# Fitting a nanobody to a hydrophobic patch with acidic borders

The site on this target, a polyketide cyclase/dehydrase/lipid transport protein from Pseudomonadota, mixes two kinds of chemistry. Leucine, isoleucine and valine side chains from its strands and a helix lie beside several aspartates and glutamates. Burying the hydrophobic groups is generally favorable, while stripping water from the acidic ones is costly, and a binder must deal with both at once.

The target sequence is: MSAWSKSYSHDIEAESSVVWSVLIDTATWKDWNAGVKSIQIEGDFIAGTHFAMELPDGDIIHSKLVSVVAQQRFTDESKLGETIIQVEHRIEPIAENKTRVIYAIDVRGPESQVIGEAVSEDFPSVMENLGKYIAHKRN

The starting nanobody (VHH) is: QLQLVESGGGLVQAGGSMRLSCAASRNINFIYQGWHRQAPGKQRELVAKIFLVDITYADSVKGRFTISRDNTKNTVYLQMNSLKVEDTAVYYCAARTMYQEEKYWGQGTQVTVSS

The two are predicted to dock like this:
Amino acid sequence: MSAWSKSYSHDIEAESSVVWSVLIDTATWKDWNAGVKSIQIEGDFIAGTHFAMELPDGDIIHSKLVSVVAQQRFTDESKLGETIIQVEHRIEPIAENKTRVIYAIDVRGPESQVIGEAVSEDFPSVMENLGKYIAHKRN
Amino acid sequence: QLQLVESGGGLVQAGGSMRLSCAASRNINFIYQGWHRQAPGKQRELVAKIFLVDITYADSVKGRFTISRDNTKNTVYLQMNSLKVEDTAVYYCAARTMYQEEKYWGQGTQVTVSS
């Protein structure tokens, strides 16, 4: 079985609790993540909850939260045939008003490298825009 | 910017076969690759697509057409078998990356099926 993984990080000038509150608020995702047109989440933001992410042209990725550690990280999983995509979203306070955000993607199964690169290539932009969104919100 | 170039169209007798190719001008990580067609006087319709790993066909072509890709050549193919006069159309290649709102489109290639 082929496997592919990669991590990205970005530092945001905000308290980690503020960054966390935006990350888990799926209603905001369309406002800072260009890959998201809409989100339909089927319950609270906890492990086991399913959500559907609508892409800009209407295709839908179905996902499940497989781990949520409050104020620290969450991981979602998408199954596409035999290919499994997991993305961990982790935060680390690095100063009183500075938080490091890490997106770590792991893809296993057929075409793992092609799919992983395609899904994650905008992660740097997504994290940068998260920081911009938070900056505007705090004014 | 990215260009998609279709090739392989032309004239074929009903019952025949034809293979279309769509080459991307750069090595790009697409999440969507597909073929659409437009017959005279009709709207453009989906023929076949690959979304991530999932393949979808229009009902009118299932069992006759096969979409495939060769990532080493940045190329997507449409193998069309058992062609019918009703398959006559301009065939367009389409592709999209994760953060693009709109698909890239090729120029189109004419497929004409004669009786």

All structures and binding outcomes here are computed predictions, and none comes from an experiment. Residues are numbered sequentially along each chain, without an antibody numbering scheme.

In the starting model, the binder's CDR1 loop rests on the target helix at Glu117 and Ala118. CDR2 covers target Leu55, Ile61, Leu80 and Ile115 and forms a salt bridge with Asp59, while CDR3 reaches from target Asp57 to Glu121 and Asp122. Each candidate is made from, and compared with, the parent sequence, meaning the best design so far. Every mutation is in the binder.

## 1. Valine 53 to glycine

Changing valine 53 to glycine in CDR2 is predicted to improve binding. The valine lies against target Leu80 and Ile115, whereas glycine only grazes these residues and Gly81. Elsewhere, binder Leu52 gains contact with target Val119, binder Asp54 meets target Leu80, and binder Tyr99 forms a hydrogen bond to the backbone of target Glu121. Removing the branched side chain may let its neighbors settle closer. Gly53 is carried forward.

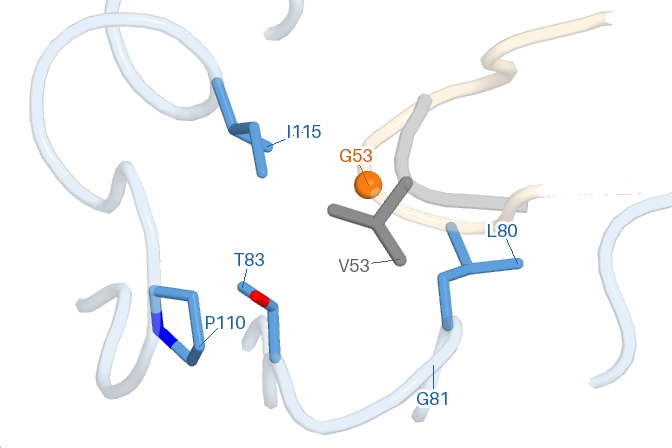
Valine 53 to glycine, with the old side chain in gray, the new residue in orange and target residues, including Leu80, Gly81 and Ile115, in blue. Each close-up shows one of several predicted models, with close polar atoms joined by dashes; the text follows the consensus of the predictions, so the two can differ.

## 2. Isoleucine 28 to glycine

With isoleucine 28 changed to glycine in CDR1, predicted affinity increases. Neither residue has a stable contact with the target, but the adjacent binder Asn29 now reaches target Glu121. The effect is probably indirect, since glycine allows backbone shapes that isoleucine resists. Gly28 joins the parent sequence.

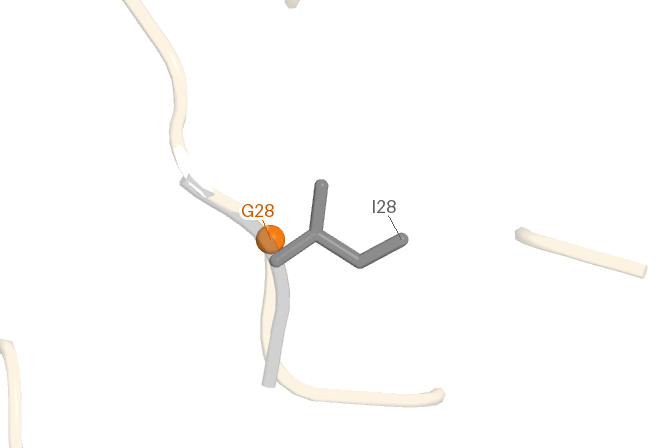
Isoleucine 28 to glycine, with no target residue near enough to draw.

## 3. Phenylalanine 51 to leucine

Mutating phenylalanine 51 to leucine in CDR2 makes computed binding go up. The ring touches target Leu55, Asp59, Ile61 and Leu80, of which leucine keeps only Asp59. Binder Arg96 also loses its contact with target Leu55. These losses do not explain the gain, although the rigid ring may be an awkward fit. Leu51 is kept.

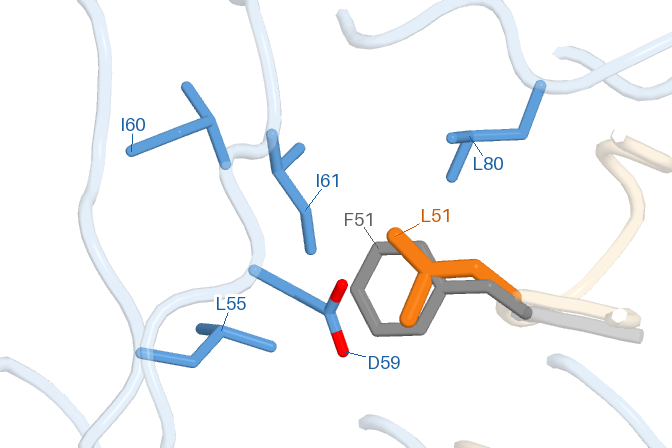
Phenylalanine 51 to leucine, near target Leu55, Asp59, Ile61 and Leu80.

## 4. Isoleucine 31 to phenylalanine and lysine 103 to arginine

This candidate combines isoleucine 31 to phenylalanine in CDR1 with lysine 103 to arginine in CDR3, and predicted binding is greatly reduced. Where isoleucine rests on target Ala118, phenylalanine reaches Leu55 and Val119. Arginine preserves the lysine's salt bridges to target Asp57 and Asp59. Binder Met98 gains a backbone hydrogen bond to target Glu121, and binder Glu101 leaves target Pro56. The ring may crowd the interface, but the two mutations cannot be judged separately. Neither is kept.

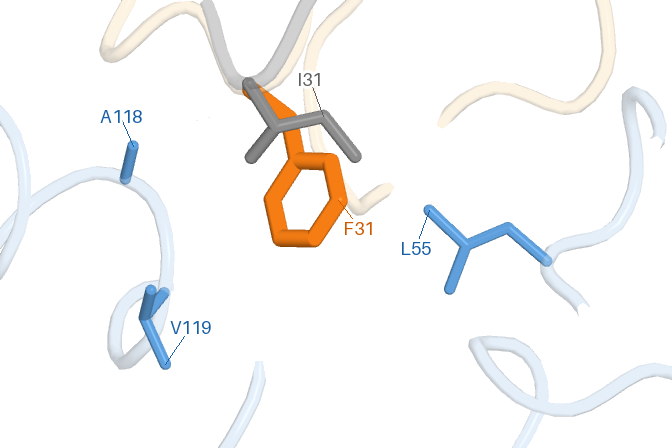
Isoleucine 31 to phenylalanine, beside target Leu55, Ala118 and Val119.

## 5. Threonine 97 to tyrosine

Threonine 97 to tyrosine, in CDR3, is predicted to impair binding severely. Threonine only brushes target Glu121, and tyrosine finds no lasting partner. The hydrogen bond from binder Tyr99 to the backbone of target Glu121 also disappears, suggesting that the bulky ring disturbs the loop's shape. The parent sequence retains Thr97.

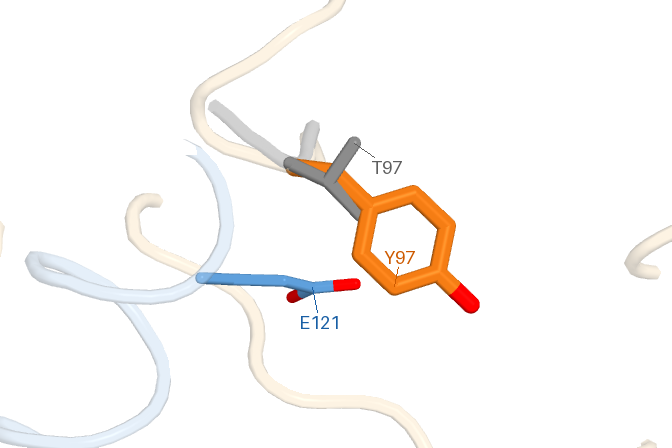
Threonine 97 to tyrosine, shown with target Glu121.

## 6. Lysine 103 to tyrosine

When lysine 103 changes to tyrosine, predicted affinity decreases sharply. The lysine forms salt bridges with target Asp57 and Asp59, and the candidate cannot be placed reliably on the target. A neutral tyrosine cannot balance those carboxylates, which is the likely cause. Lys103 stays.

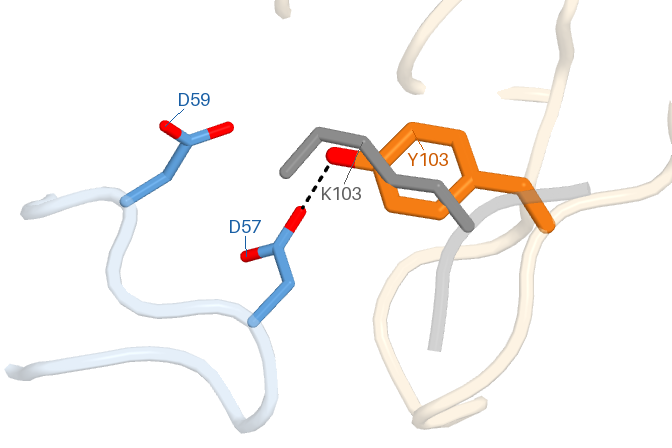
Lysine 103 to tyrosine, with target Asp57 and Asp59.

## 7. Aspartate 54 to threonine

Changing aspartate 54 to threonine in CDR2 sends computed binding far down. Threonine keeps the contact with target Leu80 and adds a hydrogen bond to the backbone of target Gly81, while binder Leu51 gains target Ile61. These contacts do not account for the decline, which may instead reflect the lost negative charge. The mutation is dropped.

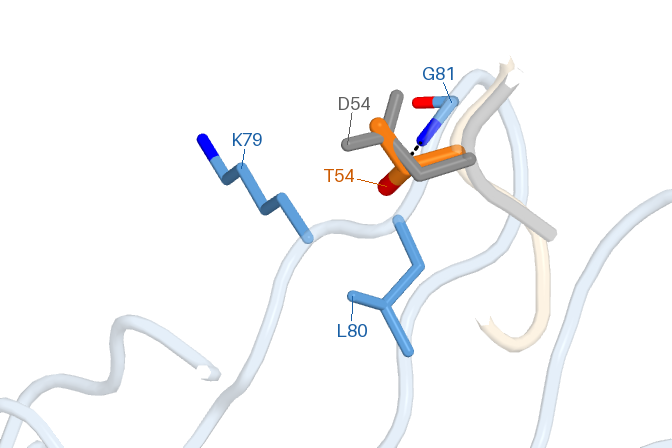
Aspartate 54 to threonine, next to target Lys79, Leu80 and Gly81.

## 8. Isoleucine 31 to leucine

With isoleucine 31 mutated to leucine, predicted binding is much reduced. Isoleucine sits against target Ala118, whereas leucine makes only glancing contact with Ala118 and Leu55. The two side chains are isomers, so shape is the probable issue: moving the branch one carbon outward may spoil the fit against the helix. The parent sequence is unchanged.

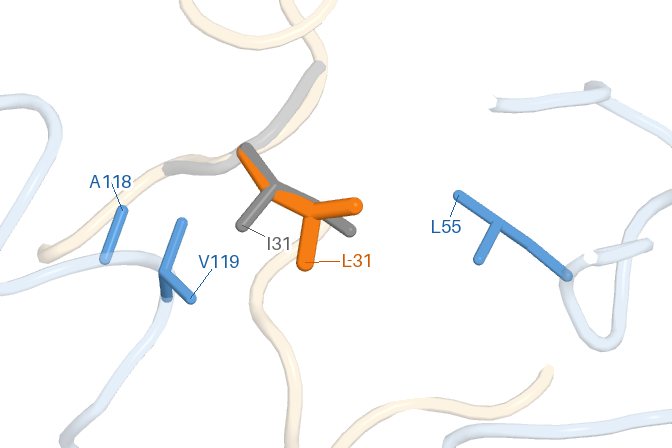
Isoleucine 31 to leucine, near target Leu55, Ala118 and Val119.

## 9. Aspartate 54 to methionine

Aspartate 54 to methionine is predicted to impair binding greatly. Aspartate contacts target Leu80, which might seem a good partner for a hydrophobic residue, yet the methionine candidate has no dependable bound arrangement. As with threonine, removal of the charge is a plausible reason. Asp54 remains.

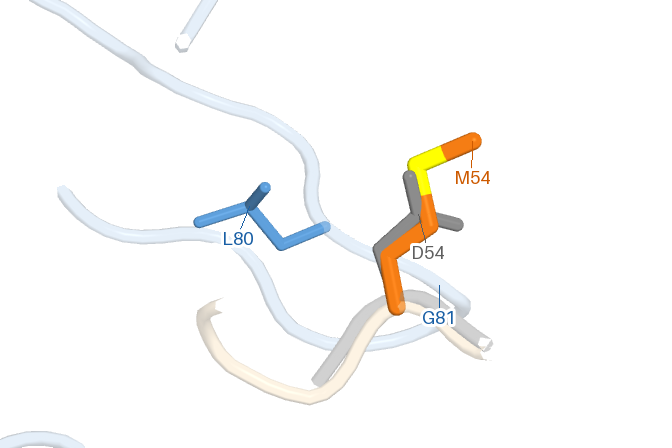
Aspartate 54 to methionine, laid onto the parent's pose beside target Leu80 and Gly81.

## 10. Arginine 96 to glutamate

On changing arginine 96 to glutamate in CDR3, predicted affinity decreases steeply. Arginine lies against target Asp57 and forms a salt bridge with it. Glutamate would bring like charges together and probably repel that loop, and the binder's position becomes uncertain. The mutation is not carried forward.

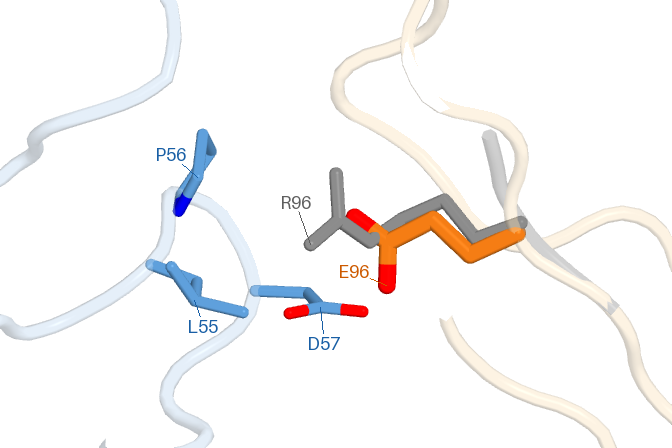
Arginine 96 to glutamate, overlaid on the parent's pose with target Leu55, Pro56 and Asp57.

## 11. Tyrosine 99 to valine

Tyrosine 99 to valine, in CDR3, leaves predicted binding essentially unchanged. Valine still touches target Glu121 and Asp122, although the hydrogen bonds to Glu121 from binder Tyr99 and Asn29 are lost. Those bonds appear to add little, perhaps because water can replace them. This also suggests that the lost Tyr99 bond alone does not explain candidate 5. The parent sequence keeps its tyrosine.

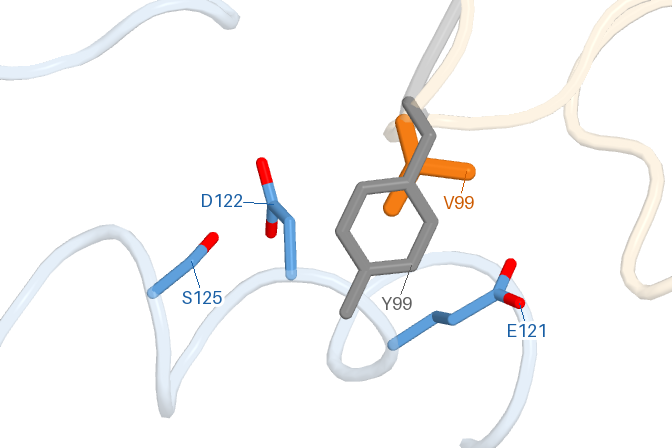
Tyrosine 99 to valine, alongside target Glu121, Asp122 and Ser125.

## 12. Aspartate 54 to glutamate

With aspartate 54 changed to glutamate, computed binding stays about the same. Both residues rest against target Leu80. Since threonine also makes that contact and fares much worse, the shared carboxylate seems to be what matters, even though no salt bridge to the target is seen. Asp54 is retained.

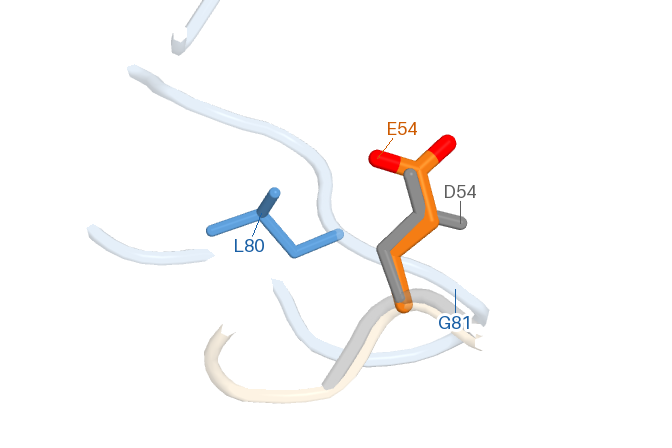
Aspartate 54 to glutamate, with target Leu80 and Gly81.

## 13. Phenylalanine 30 to aspartate and isoleucine 31 to alanine

Together, phenylalanine 30 to aspartate and isoleucine 31 to alanine are predicted to improve binding. Position 30 skims target Ala118 before and after, while alanine touches it more lightly than isoleucine does. Binder Asn29 loses its contact with target Ala118 and its hydrogen bond to Glu121.

In CDR3, binder Met98 shifts from target Asp122 to Leu55 and Ile61, and binder Tyr99 gains target Ala34. A slimmer CDR1 may give methionine access to hydrophobic partners that suit it better, but neither mutation can take the credit alone. Both enter the parent sequence.

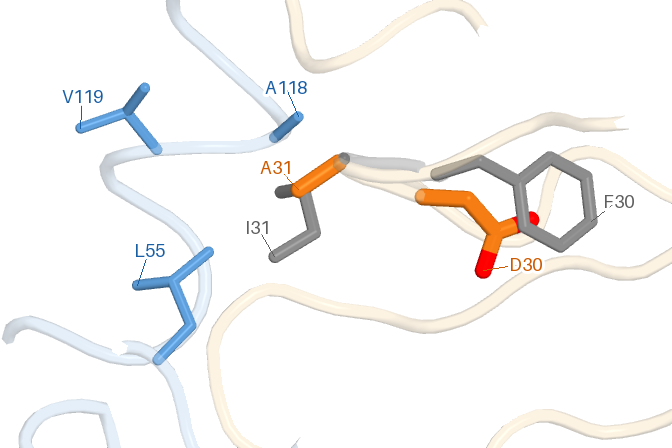
Phenylalanine 30 to aspartate and isoleucine 31 to alanine, near target Leu55, Ala118 and Val119.

## 14. Arginine 96 to lysine

After mutation of arginine 96 to lysine, predicted binding is strongly reduced. Lysine keeps both the packing and the salt bridge with target Asp57. Binder Asn29, Leu51 and Glu101 gain contacts with target Glu117, Ile61 and Pro56, respectively, while binder Met98 loses target Ile61. Positive charge alone seems insufficient, and arginine's broad, flat guanidinium group may support a geometry that lysine cannot. Arg96 stays.

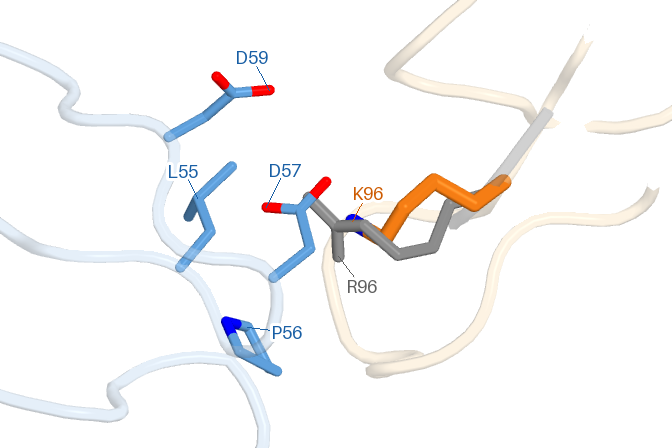
Arginine 96 to lysine, beside target Leu55, Pro56, Asp57 and Asp59.

## 15. Glycine 28 to alanine

Glycine 28 to alanine makes computed binding go down sharply. Glycine has only a faint contact with target Glu121, and with alanine the complex is no longer modelled with confidence. That contact hardly explains so large an effect. Because glycine also outperforms isoleucine here, a backbone conformation that favors glycine is a reasonable inference. Gly28 is kept.

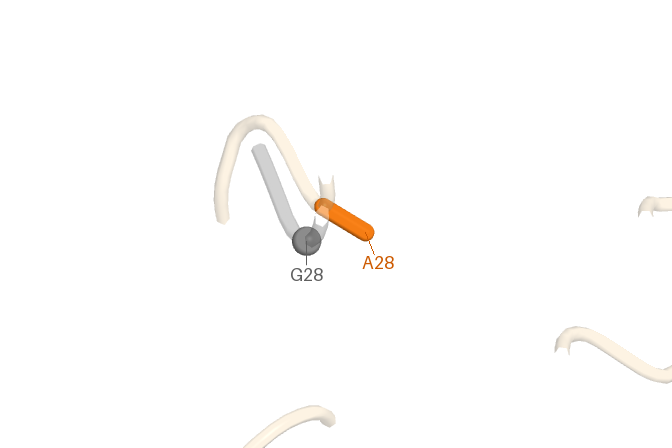
Glycine 28 to alanine, placed on the parent's pose, with no target residue close enough to show.

## 16. Lysine 49 to serine

Changing lysine 49 to serine in CDR2 causes a large decrease in predicted affinity. Lysine forms a salt bridge with target Asp59, and the serine candidate has no well-defined placement. Short and neutral, serine presumably lacks both the reach and the charge for this pairing. The parent sequence stands.

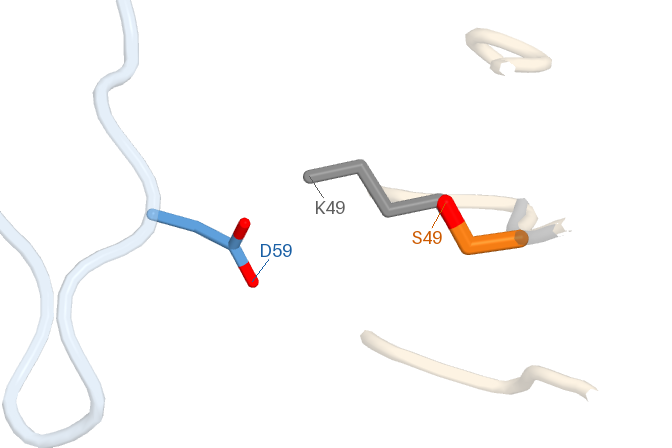
Lysine 49 to serine, superimposed on the parent's pose with target Asp59.

## 17. Methionine 98 to valine

Methionine 98 to valine, in CDR3, is predicted to impair binding badly. Methionine nestles against target Leu55 and Ile61, whereas valine leaves the binding mode uncertain. Both are hydrophobic, but valine is short and branches near the backbone, so it probably cannot reach the same surface. Met98 remains.

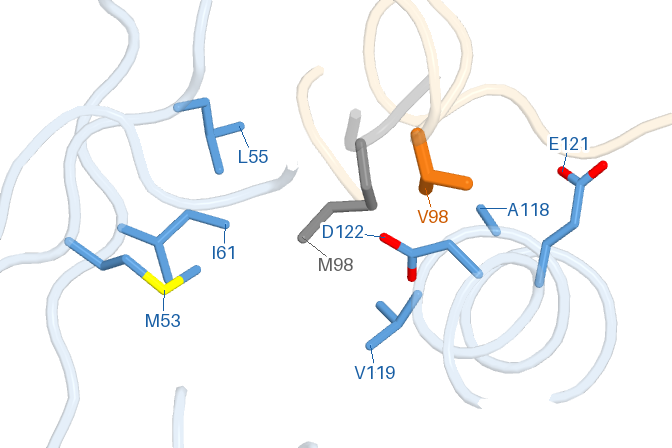
Methionine 98 to valine, laid onto the parent's pose among target residues including Met53, Leu55, Ile61 and Val119.

## 18. Aspartate 54 to glycine

With aspartate 54 mutated to glycine, predicted binding is greatly reduced. The side chain that meets target Leu80 is gone, and no trustworthy arrangement of the complex emerges. Added flexibility may contribute, but loss of the carboxylate is the simplest reading across threonine, methionine and glycine. The mutation is discarded.

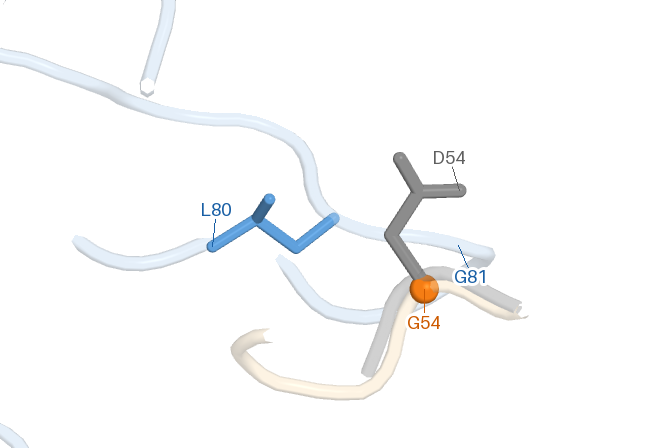
Aspartate 54 to glycine, overlaid on the parent's pose near target Leu80 and Gly81.

## What this target wants from a binder

Candidate 13 ranks highest, with predicted binding far better than that of the starting design. It differs from the start by Gly28, Asp30, Ala31, Leu51 and Gly53, and its interface is modelled with confidence.

Its sequence is: QLQLVESGGGLVQAGGSMRLSCAASRNGNDAYQGWHRQAPGKQRELVAKILLGDITYADSVKGRFTISRDNTKNTVYLQMNSLKVEDTAVYYCAARTMYQEEKYWGQGTQVTVSS

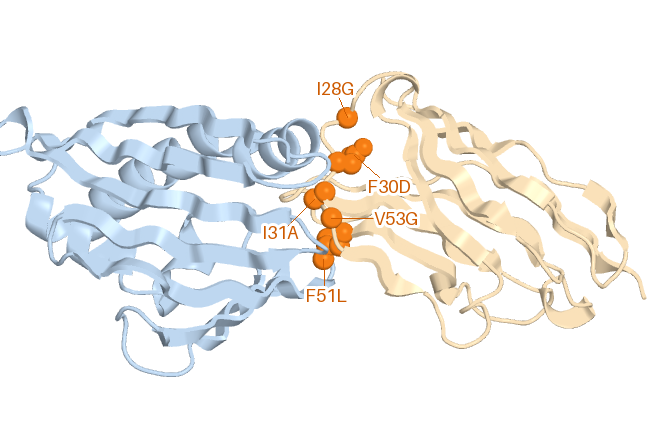
The whole final complex, with the target in pale blue, the binder in pale orange and side chains that differ from the start as orange spheres.

The predictions favor long, positive side chains opposite the target's aspartates: binder Lys49 for Asp59, and binder Arg96 and Lys103 for Asp57. At position 96, arginine is preferred even over lysine. Binder position 54 favors an acid, either aspartate or glutamate, although its contacts do not reveal why.

For the hydrophobic patch, the predictions favor the long, flexible binder Met98 against target Leu55 and Ile61. Binder Leu52 covers target Leu80, Ile115 and Val119, and the binder's framework residues Arg69 and Asn71 engage target Glu111, but no candidate tests these positions. Binder position 99 accepts tyrosine or valine against the target helix.

Around these contacts, the predictions lean toward less bulk in the binder: glycine at 28 and 53, leucine over phenylalanine at 51, and Asp30 with Ala31 as a pair. They argue against leucine at 31, tyrosine at 97, valine at 98, and removing or reversing the charges at 49, 54, 96 and 103.